# Mutating a nanobody against a bacterial RelE-family toxin

A lone tryptophan, set on a strand near the N-terminus, was the only aromatic residue in the site studied on this RelE-family toxin. The rest was mostly helical, combining leucines and valines with acidic side chains and a pair of arginines. All structures and binding changes described here were computed, and none was observed experimentally.

Target sequence: MRIKWLRQALLDLDEVESYIARDNPVAAIGVVTKIVKMVSVLEKQPGLGRPGRVPGSKELVIPDTPFIVPYRVKDGLVQVLRVYHTSRRWPDNI

Starting nanobody: EVQLVESGGGVVQPGGSLRLSCVASRITYKLKMVAWYRQTPGNQRDWLATILRSGISVYADSVKGRFTVSRDNAKNTVYLQMNSLRPEDTALYYCRDEEKDYWGQGTLVTVSS

Numbering was sequential along each chain and followed no antibody scheme. Every mutation was made in the nanobody, and each variant was built from and compared with the current lead, initially the starting design.

## 1. Val58Ile + Glu99Asp

Val58 in CDR2 touched the target's Leu10 and Val36, while Glu99 in CDR3 lay near the like-charged target Asp14. Together, Val58Ile + Glu99Asp tended to leave predicted binding alone and were not kept. Ile58 exchanged Leu10 for target Trp5, and Asp99 only grazed target Arg7 and Leu11. Both mutations preserved side-chain character, which may explain the lack of effect.

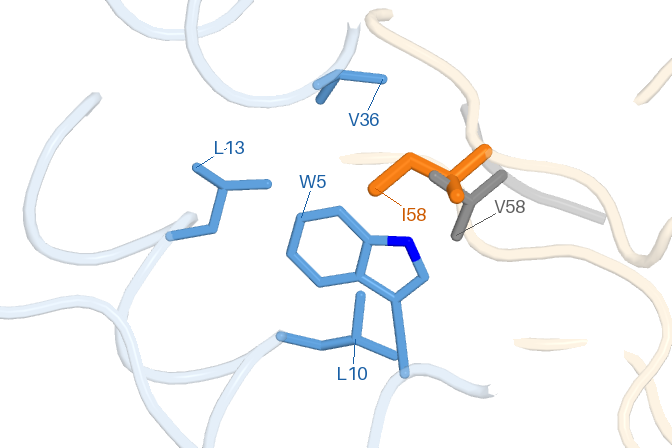
Val58Ile near target Trp5, Leu10, Leu13 and Val36, with the old side chain gray, the new one orange and target residues blue. Throughout, dashed lines are the polar contacts of just the one model drawn; a bond that most other predictions lack is treated as absent in the text.

## 2. Leu52Ile + Ser54Lys

In CDR2, Leu52 rested against target Leu13 and Asp14, and Ser54 hydrogen-bonded to Glu17 and touched Ile29. Leu52Ile + Ser54Lys was predicted to leave binding unchanged, so the lead stood. In a different pose, Lys54 formed a salt bridge with Glu17 and a hydrogen bond with target Ser18, but Ile52 made little contact. Looser packing may have offset the polar gains.

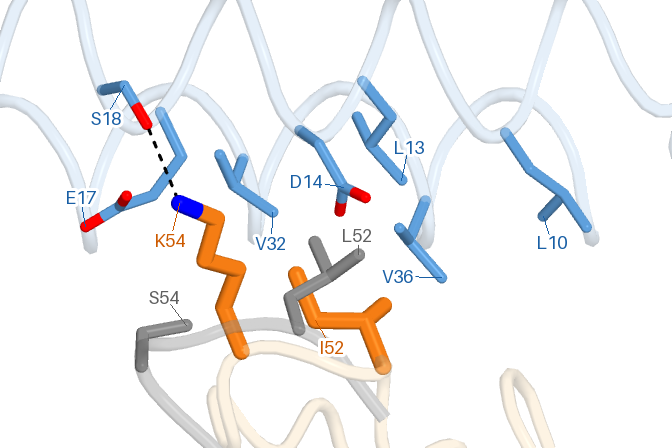
Leu52Ile + Ser54Lys near target Leu13, Asp14, Glu17, Ser18 and Val32.

## 3. Lys32Arg

Lys32 in CDR1 had no stable contact with the target. Given Lys32Arg, the variant was expected to equal the current lead, and it was set aside. The arginine found no lasting partner either.

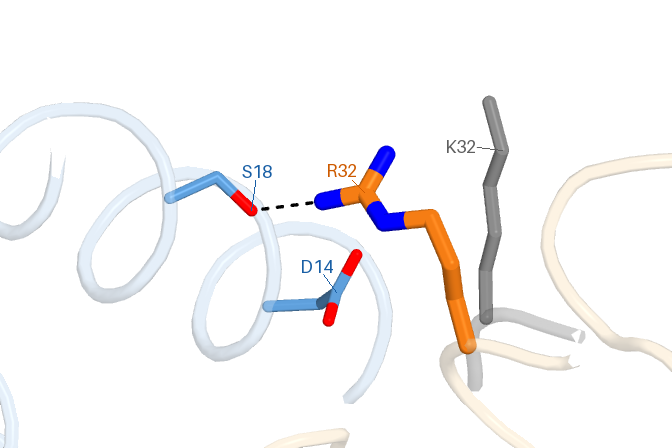
Lys32Arg with target Asp14 and Ser18.

## 4. Val58Ile

Val58, adjoining target Leu10 and Val36, was next mutated alone. With Val58Ile, predicted affinity stayed put, and the lead was unchanged. Ile58 again touched Trp5 and Val36, while binder Arg53 lost its salt bridge to target Asp14. The extra carbon apparently just redistributed the hydrophobic contact.

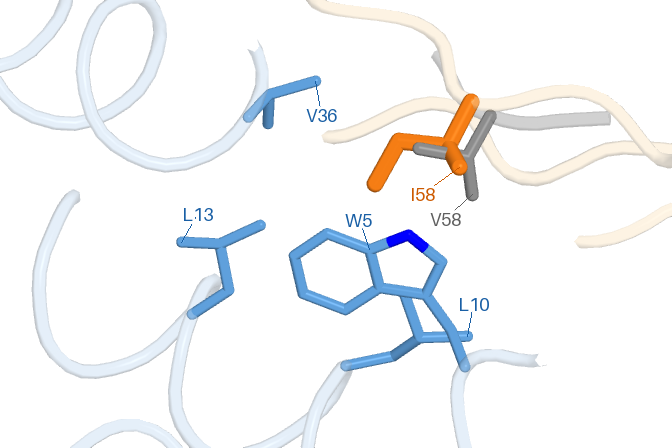
Val58Ile with target Trp5, Leu10, Leu13 and Val36.

## 5. Leu52Arg + Glu98Arg

Leu52 lay against target Leu13 and Asp14, and Glu98 in CDR3 held target Arg7 through a salt bridge and a backbone hydrogen bond. Leu52Arg + Glu98Arg greatly worsened predicted binding and was discarded. No reliable pose emerged. A charge forced against Leu13 or repulsion from Arg7 could have been responsible, but the mutations were not separated.

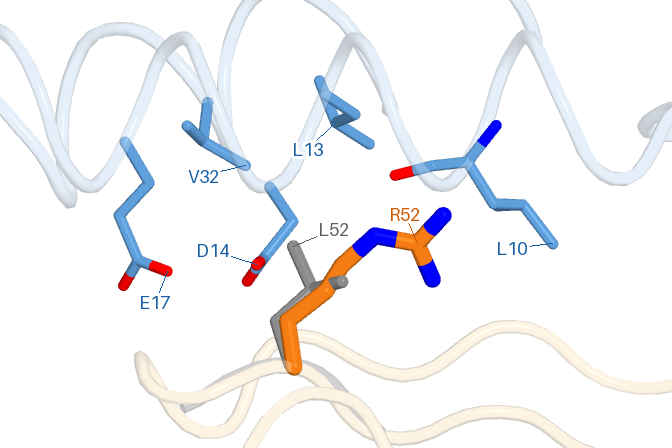
Leu52Arg laid onto the earlier design's pose, near target Leu10, Leu13, Asp14, Glu17 and Val32.

## 6. Ile56Phe

Ile56 in CDR2 touched the target's Ile29 and Val32. Ile56Phe was predicted to strengthen binding, and this variant became the current lead. Phe56 spread across target Val32, Thr33 and Val36, and binder Arg53 added a backbone hydrogen bond to Asp14. The broad ring probably covered this largely nonpolar surface better than a branched chain.

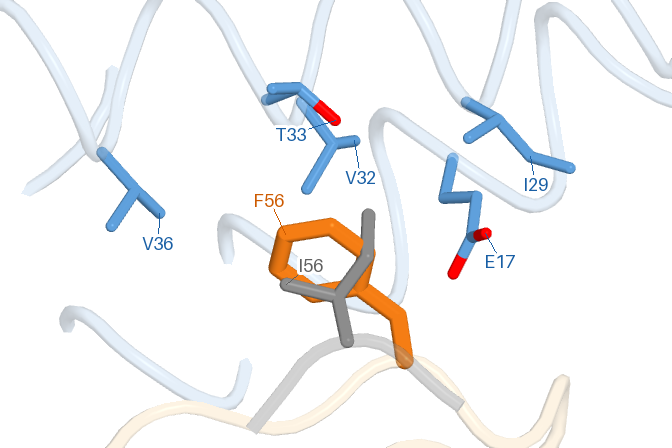
Ile56Phe with target Glu17, Ile29, Val32, Thr33 and Val36.

## 7. Val58Ala + Arg96Tyr

Val58 now contacted target Trp5 and Leu10, while Arg96 in CDR3 sat close to the like-charged target Arg7. Given Val58Ala + Arg96Tyr, the variant was expected to fall far short of the lead and was dropped. Tyr96 hydrogen-bonded to Arg7, but the pose shifted, Ala58 retained only Leu10, and framework Trp47 lost Trp5 and Leu10. Relieving a repulsion evidently did not guarantee a better fit, although neither mutation could be blamed individually.

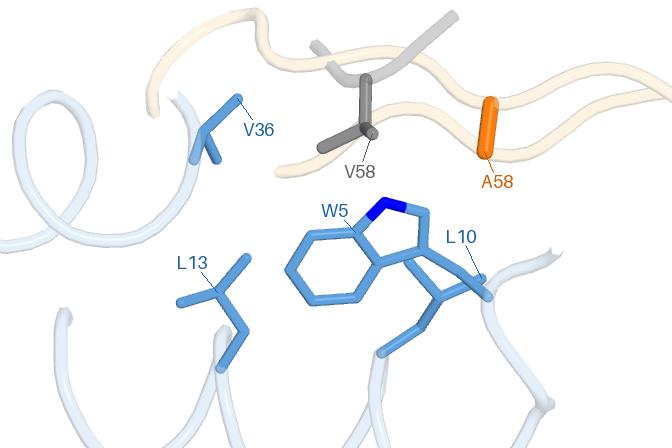
Val58Ala with target Trp5, Leu10, Leu13 and Val36.

## 8. Arg53Asn

Arg53 in CDR2 formed a salt bridge and a backbone hydrogen bond with target Asp14 and also hydrogen-bonded to Ser18. With Arg53Asn, predicted affinity decreased, and the arginine was retained. Asn53 merely brushed Asp14, probably lacking the reach and charge that this acidic surface favored.

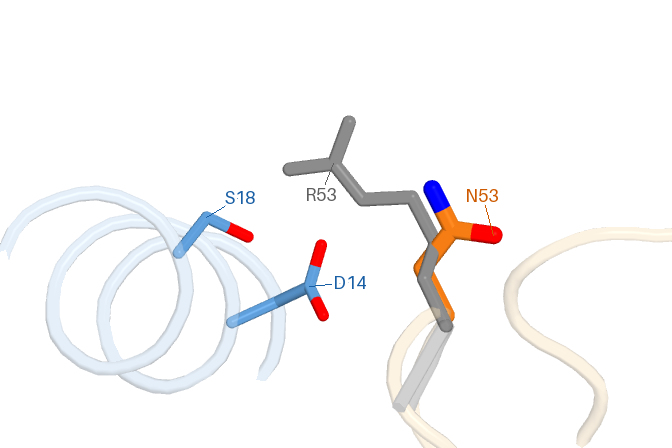
Arg53Asn with target Asp14 and Ser18.

## 9. Val58Ala

Val58, against target Trp5 and Leu10, was shortened without a partner mutation. Val58Ala tended to leave predicted binding alone and was not adopted. Ala58 kept Leu10, while binder Phe56 picked up Trp5, perhaps compensating. The large loss in variant 7 therefore seemed to require Arg96Tyr, alone or in combination.

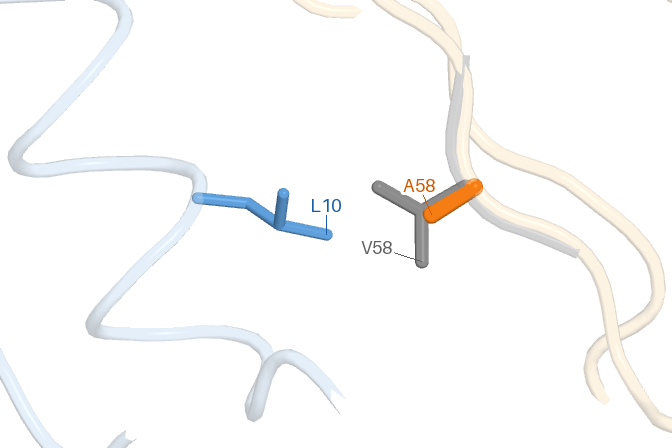
Val58Ala near target Leu10, with the old binder laid onto the new pose.

## 10. Glu99Arg

In the current lead, Glu99 made a backbone hydrogen bond to target Arg7. Glu99Arg was predicted to strengthen binding greatly and was carried forward. The pose shifted, and Arg99 lay along target Leu11, hydrogen-bonded to its backbone and formed a salt bridge with Glu15. Binder Leu52 and Phe56 gained Leu10 as Trp47 released it. A long, positive side chain probably suited this acidic stretch of helix better than either glutamate or aspartate.

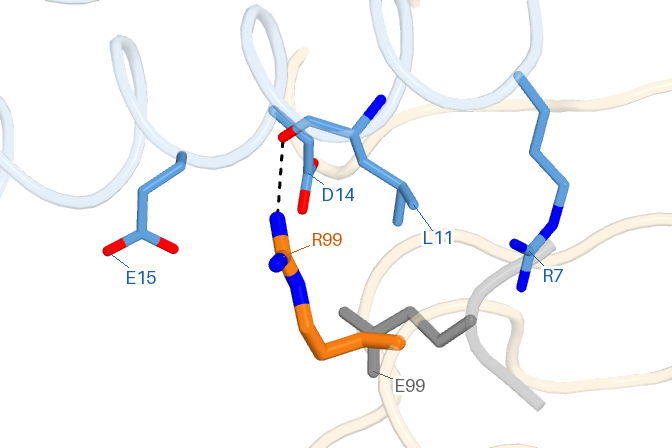
Glu99Arg with target Arg7, Leu11, Asp14 and Glu15.

## 11. Lys32Arg

The binder's Lys32 now lightly touched target Asp14. Given Lys32Arg, the variant was expected to match the lead, which stayed in place. Arg32 formed a salt bridge with Asp14, as did Arg99, and hydrogen-bonded to target Ser18. However, Arg53 lost contacts with Asp14 and Glu15, suggesting that the binder's arginines had simply traded partners.

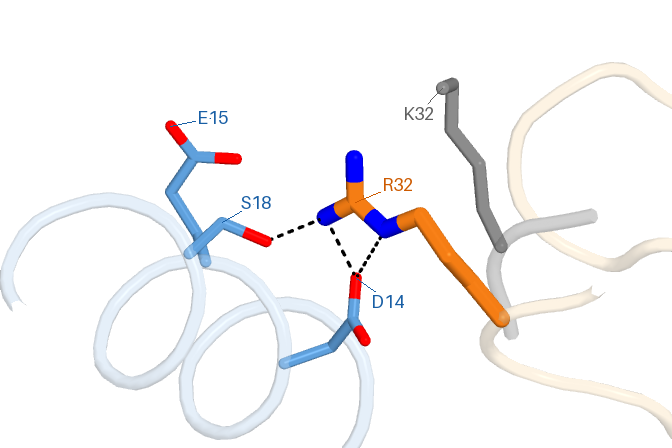
Lys32Arg with target Asp14, Glu15 and Ser18.

## 12. Met33Tyr

Met33 in CDR1 nestled against target Leu10, Leu11 and Asp14. With Met33Tyr, predicted affinity fell sharply, and methionine was kept. Tyr33 preserved those contacts and added a hydrogen bond to the Leu11 backbone, but binder Leu52 lost Leu10 and Arg53 loosened its hold on Asp14. The rigid ring may have been too bulky, displacing its neighbors.

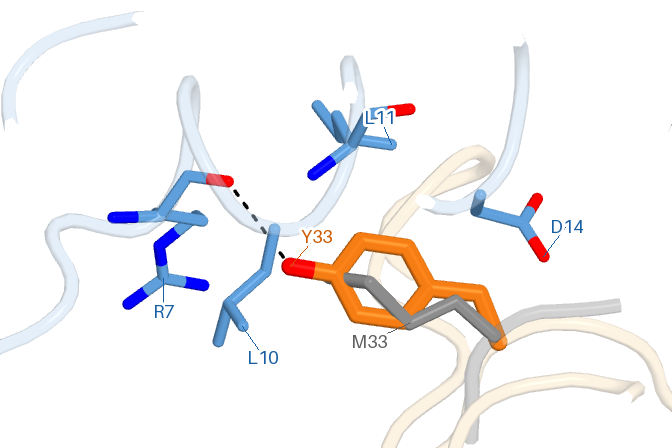
Met33Tyr with target Arg7, Leu10, Leu11 and Asp14.

## 13. Ser54Thr

Ser54 rested against target Glu17. Ser54Thr tended to leave predicted binding alone and was not taken forward. Thr54 also reached target Val32, presumably through its added methyl group, while Arg53 gained a salt bridge to Glu17 at the expense of contacts with Asp14 and Glu15. Gains and losses appeared to balance.

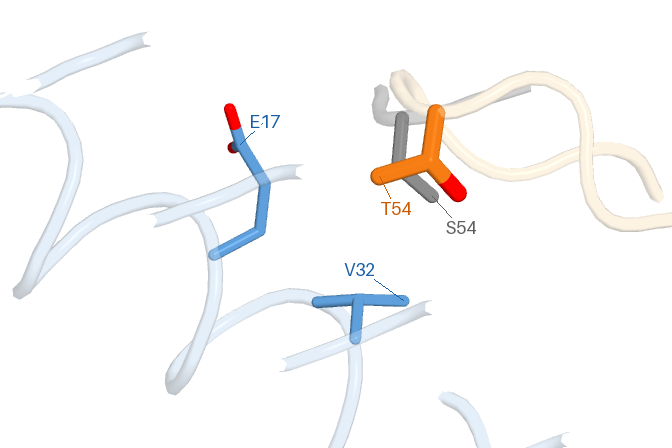
Ser54Thr with target Glu17 and Val32.

## 14. Phe56Leu

Phe56 by now spanned target Trp5, Leu10, Leu13 and Val36. Phe56Leu was predicted to weaken binding and was rejected. Leu56 touched only target Val32 and Val36, suggesting that hydrophobicity without the ring's breadth could not bridge the patch.

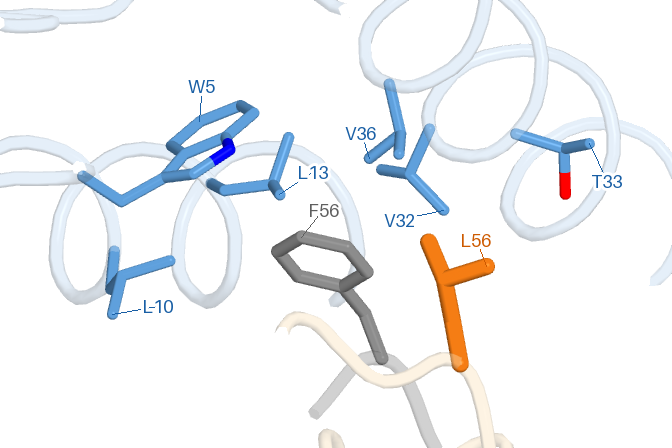
Phe56Leu with target Trp5, Leu10, Leu13, Val32, Thr33 and Val36.

## 15. Lys32Arg + Ser54Thr

The binder's Lys32 skimmed target Asp14, and Ser54 adjoined Glu17. Given Lys32Arg + Ser54Thr, the variant was expected to surpass the current lead, and it replaced it. Arg32 and Arg99 formed salt bridges with Asp14, Thr54 touched Glu17 and target Val32, and Arg53 moved from Asp14 to Glu17. Neither mutation had helped alone, so the benefit may have come from Arg32 covering Asp14 while Thr54 favored the move of Arg53.

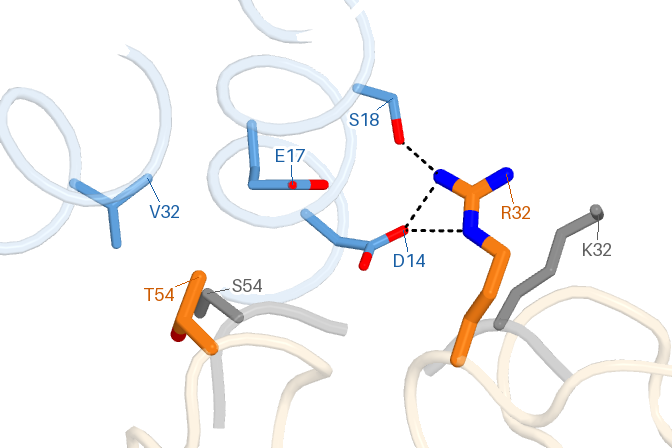
Lys32Arg + Ser54Thr with target Asp14, Glu17, Ser18 and Val32.

## 16. Arg32Gln + Thr54His

Binder Arg32 was paired with target Asp14, and Thr54 touched target Glu17 and Val32. With Arg32Gln + Thr54His, predicted affinity decreased, and the lead stood. Gln32 had no stable partner, while His54 left Val32 to lie along target Glu17, Ser18 and Ala21. Arg53 lost its Glu17 salt bridge, and Phe56 lost Trp5 and Leu10. The missing charge, the larger residue at 54, or both may have been responsible.

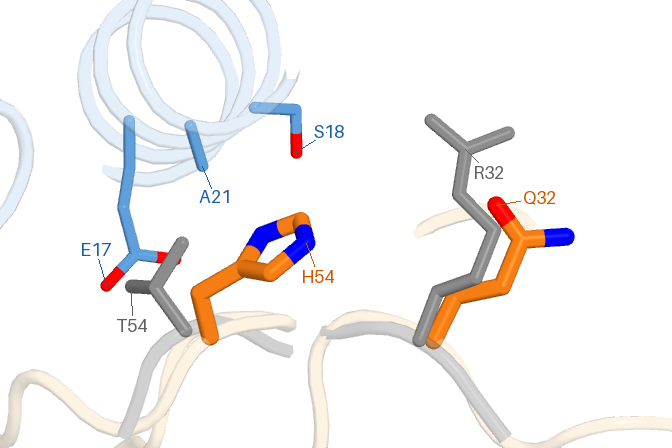
Arg32Gln + Thr54His near target Glu17, Ser18 and Ala21, with the old binder laid onto the new pose.

## 17. Met33Val + Arg96Tyr

Met33 contacted target Leu10 and Leu11, and Arg96 remained near target Arg7. Met33Val + Arg96Tyr tended to leave predicted binding alone and was not kept. Val33 touched Leu11 and Asp14, and Tyr96 scarcely met Arg7. Tyrosine at 96 was thus tolerated in this setting, and the contacts did not clearly explain the contrast with variant 7.

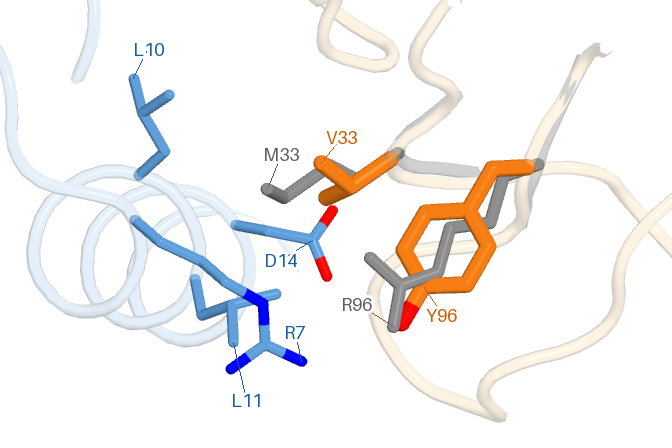
Met33Val + Arg96Tyr with target Arg7, Leu10, Leu11 and Asp14.

## 18. Phe56Leu

Phe56 still covered target Trp5, Leu10, Leu13 and Val36. In this background, Phe56Leu was predicted to weaken binding greatly, and phenylalanine stayed. Leu56 held only Val36, again suggesting that the patch needed the ring.

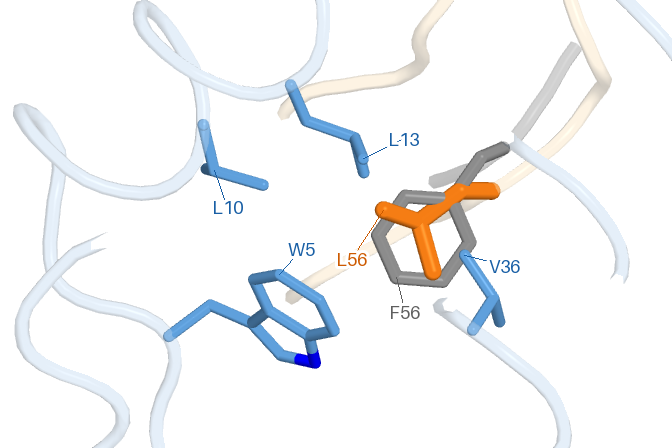
Phe56Leu with target Trp5, Leu10, Leu13 and Val36.

## The final design and what the target favored

Variant 15 was the best overall, carrying Lys32Arg + Ser54Thr + Ile56Phe + Glu99Arg. Its interface was modelled with confidence, and it was predicted to bind far better than the starting nanobody.

Final nanobody: EVQLVESGGGVVQPGGSLRLSCVASRITYKLRMVAWYRQTPGNQRDWLATILRTGFSVYADSVKGRFTVSRDNAKNTVYLQMNSLRPEDTALYYCRDERKDYWGQGTLVTVSS

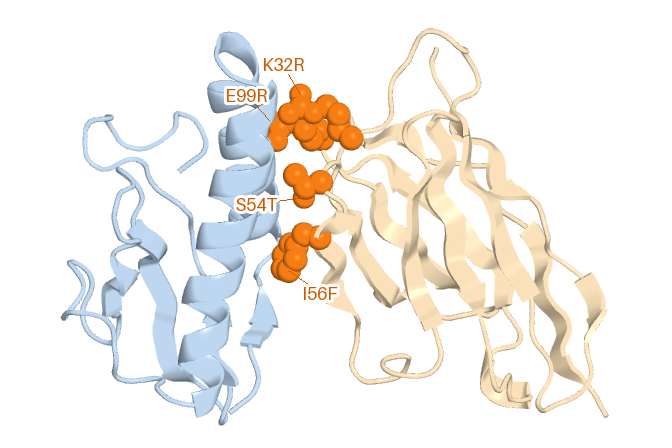
The whole final complex, with the target pale blue, the binder pale orange and the side chains that differ from the start shown as orange spheres.

The predictions favored a broad aromatic side chain at binder position 56, covering target Trp5, Leu10, Leu13 and Val36. Binder Met33, Thr50 and Leu52 completed the packing around the target's leucines, while position 58 accepted alanine, valine or isoleucine.

Along the acidic helix, the predictions favored long, positive side chains: binder Arg99 and Arg32 at target Asp14, and Arg53 at Glu17. Arg32 helped only together with the compact Thr54. The target's own arginines were met by acids, with binder Glu98 at Arg7 and framework Asp61 at Arg2.

The changes to avoid, by these predictions, were leucine at 56, tyrosine at 33 and asparagine at 53, along with the pairs Leu52Arg + Glu98Arg, Val58Ala + Arg96Tyr and Arg32Gln + Thr54His. A new hydrogen bond or salt bridge was not enough in itself when neighboring contacts were lost.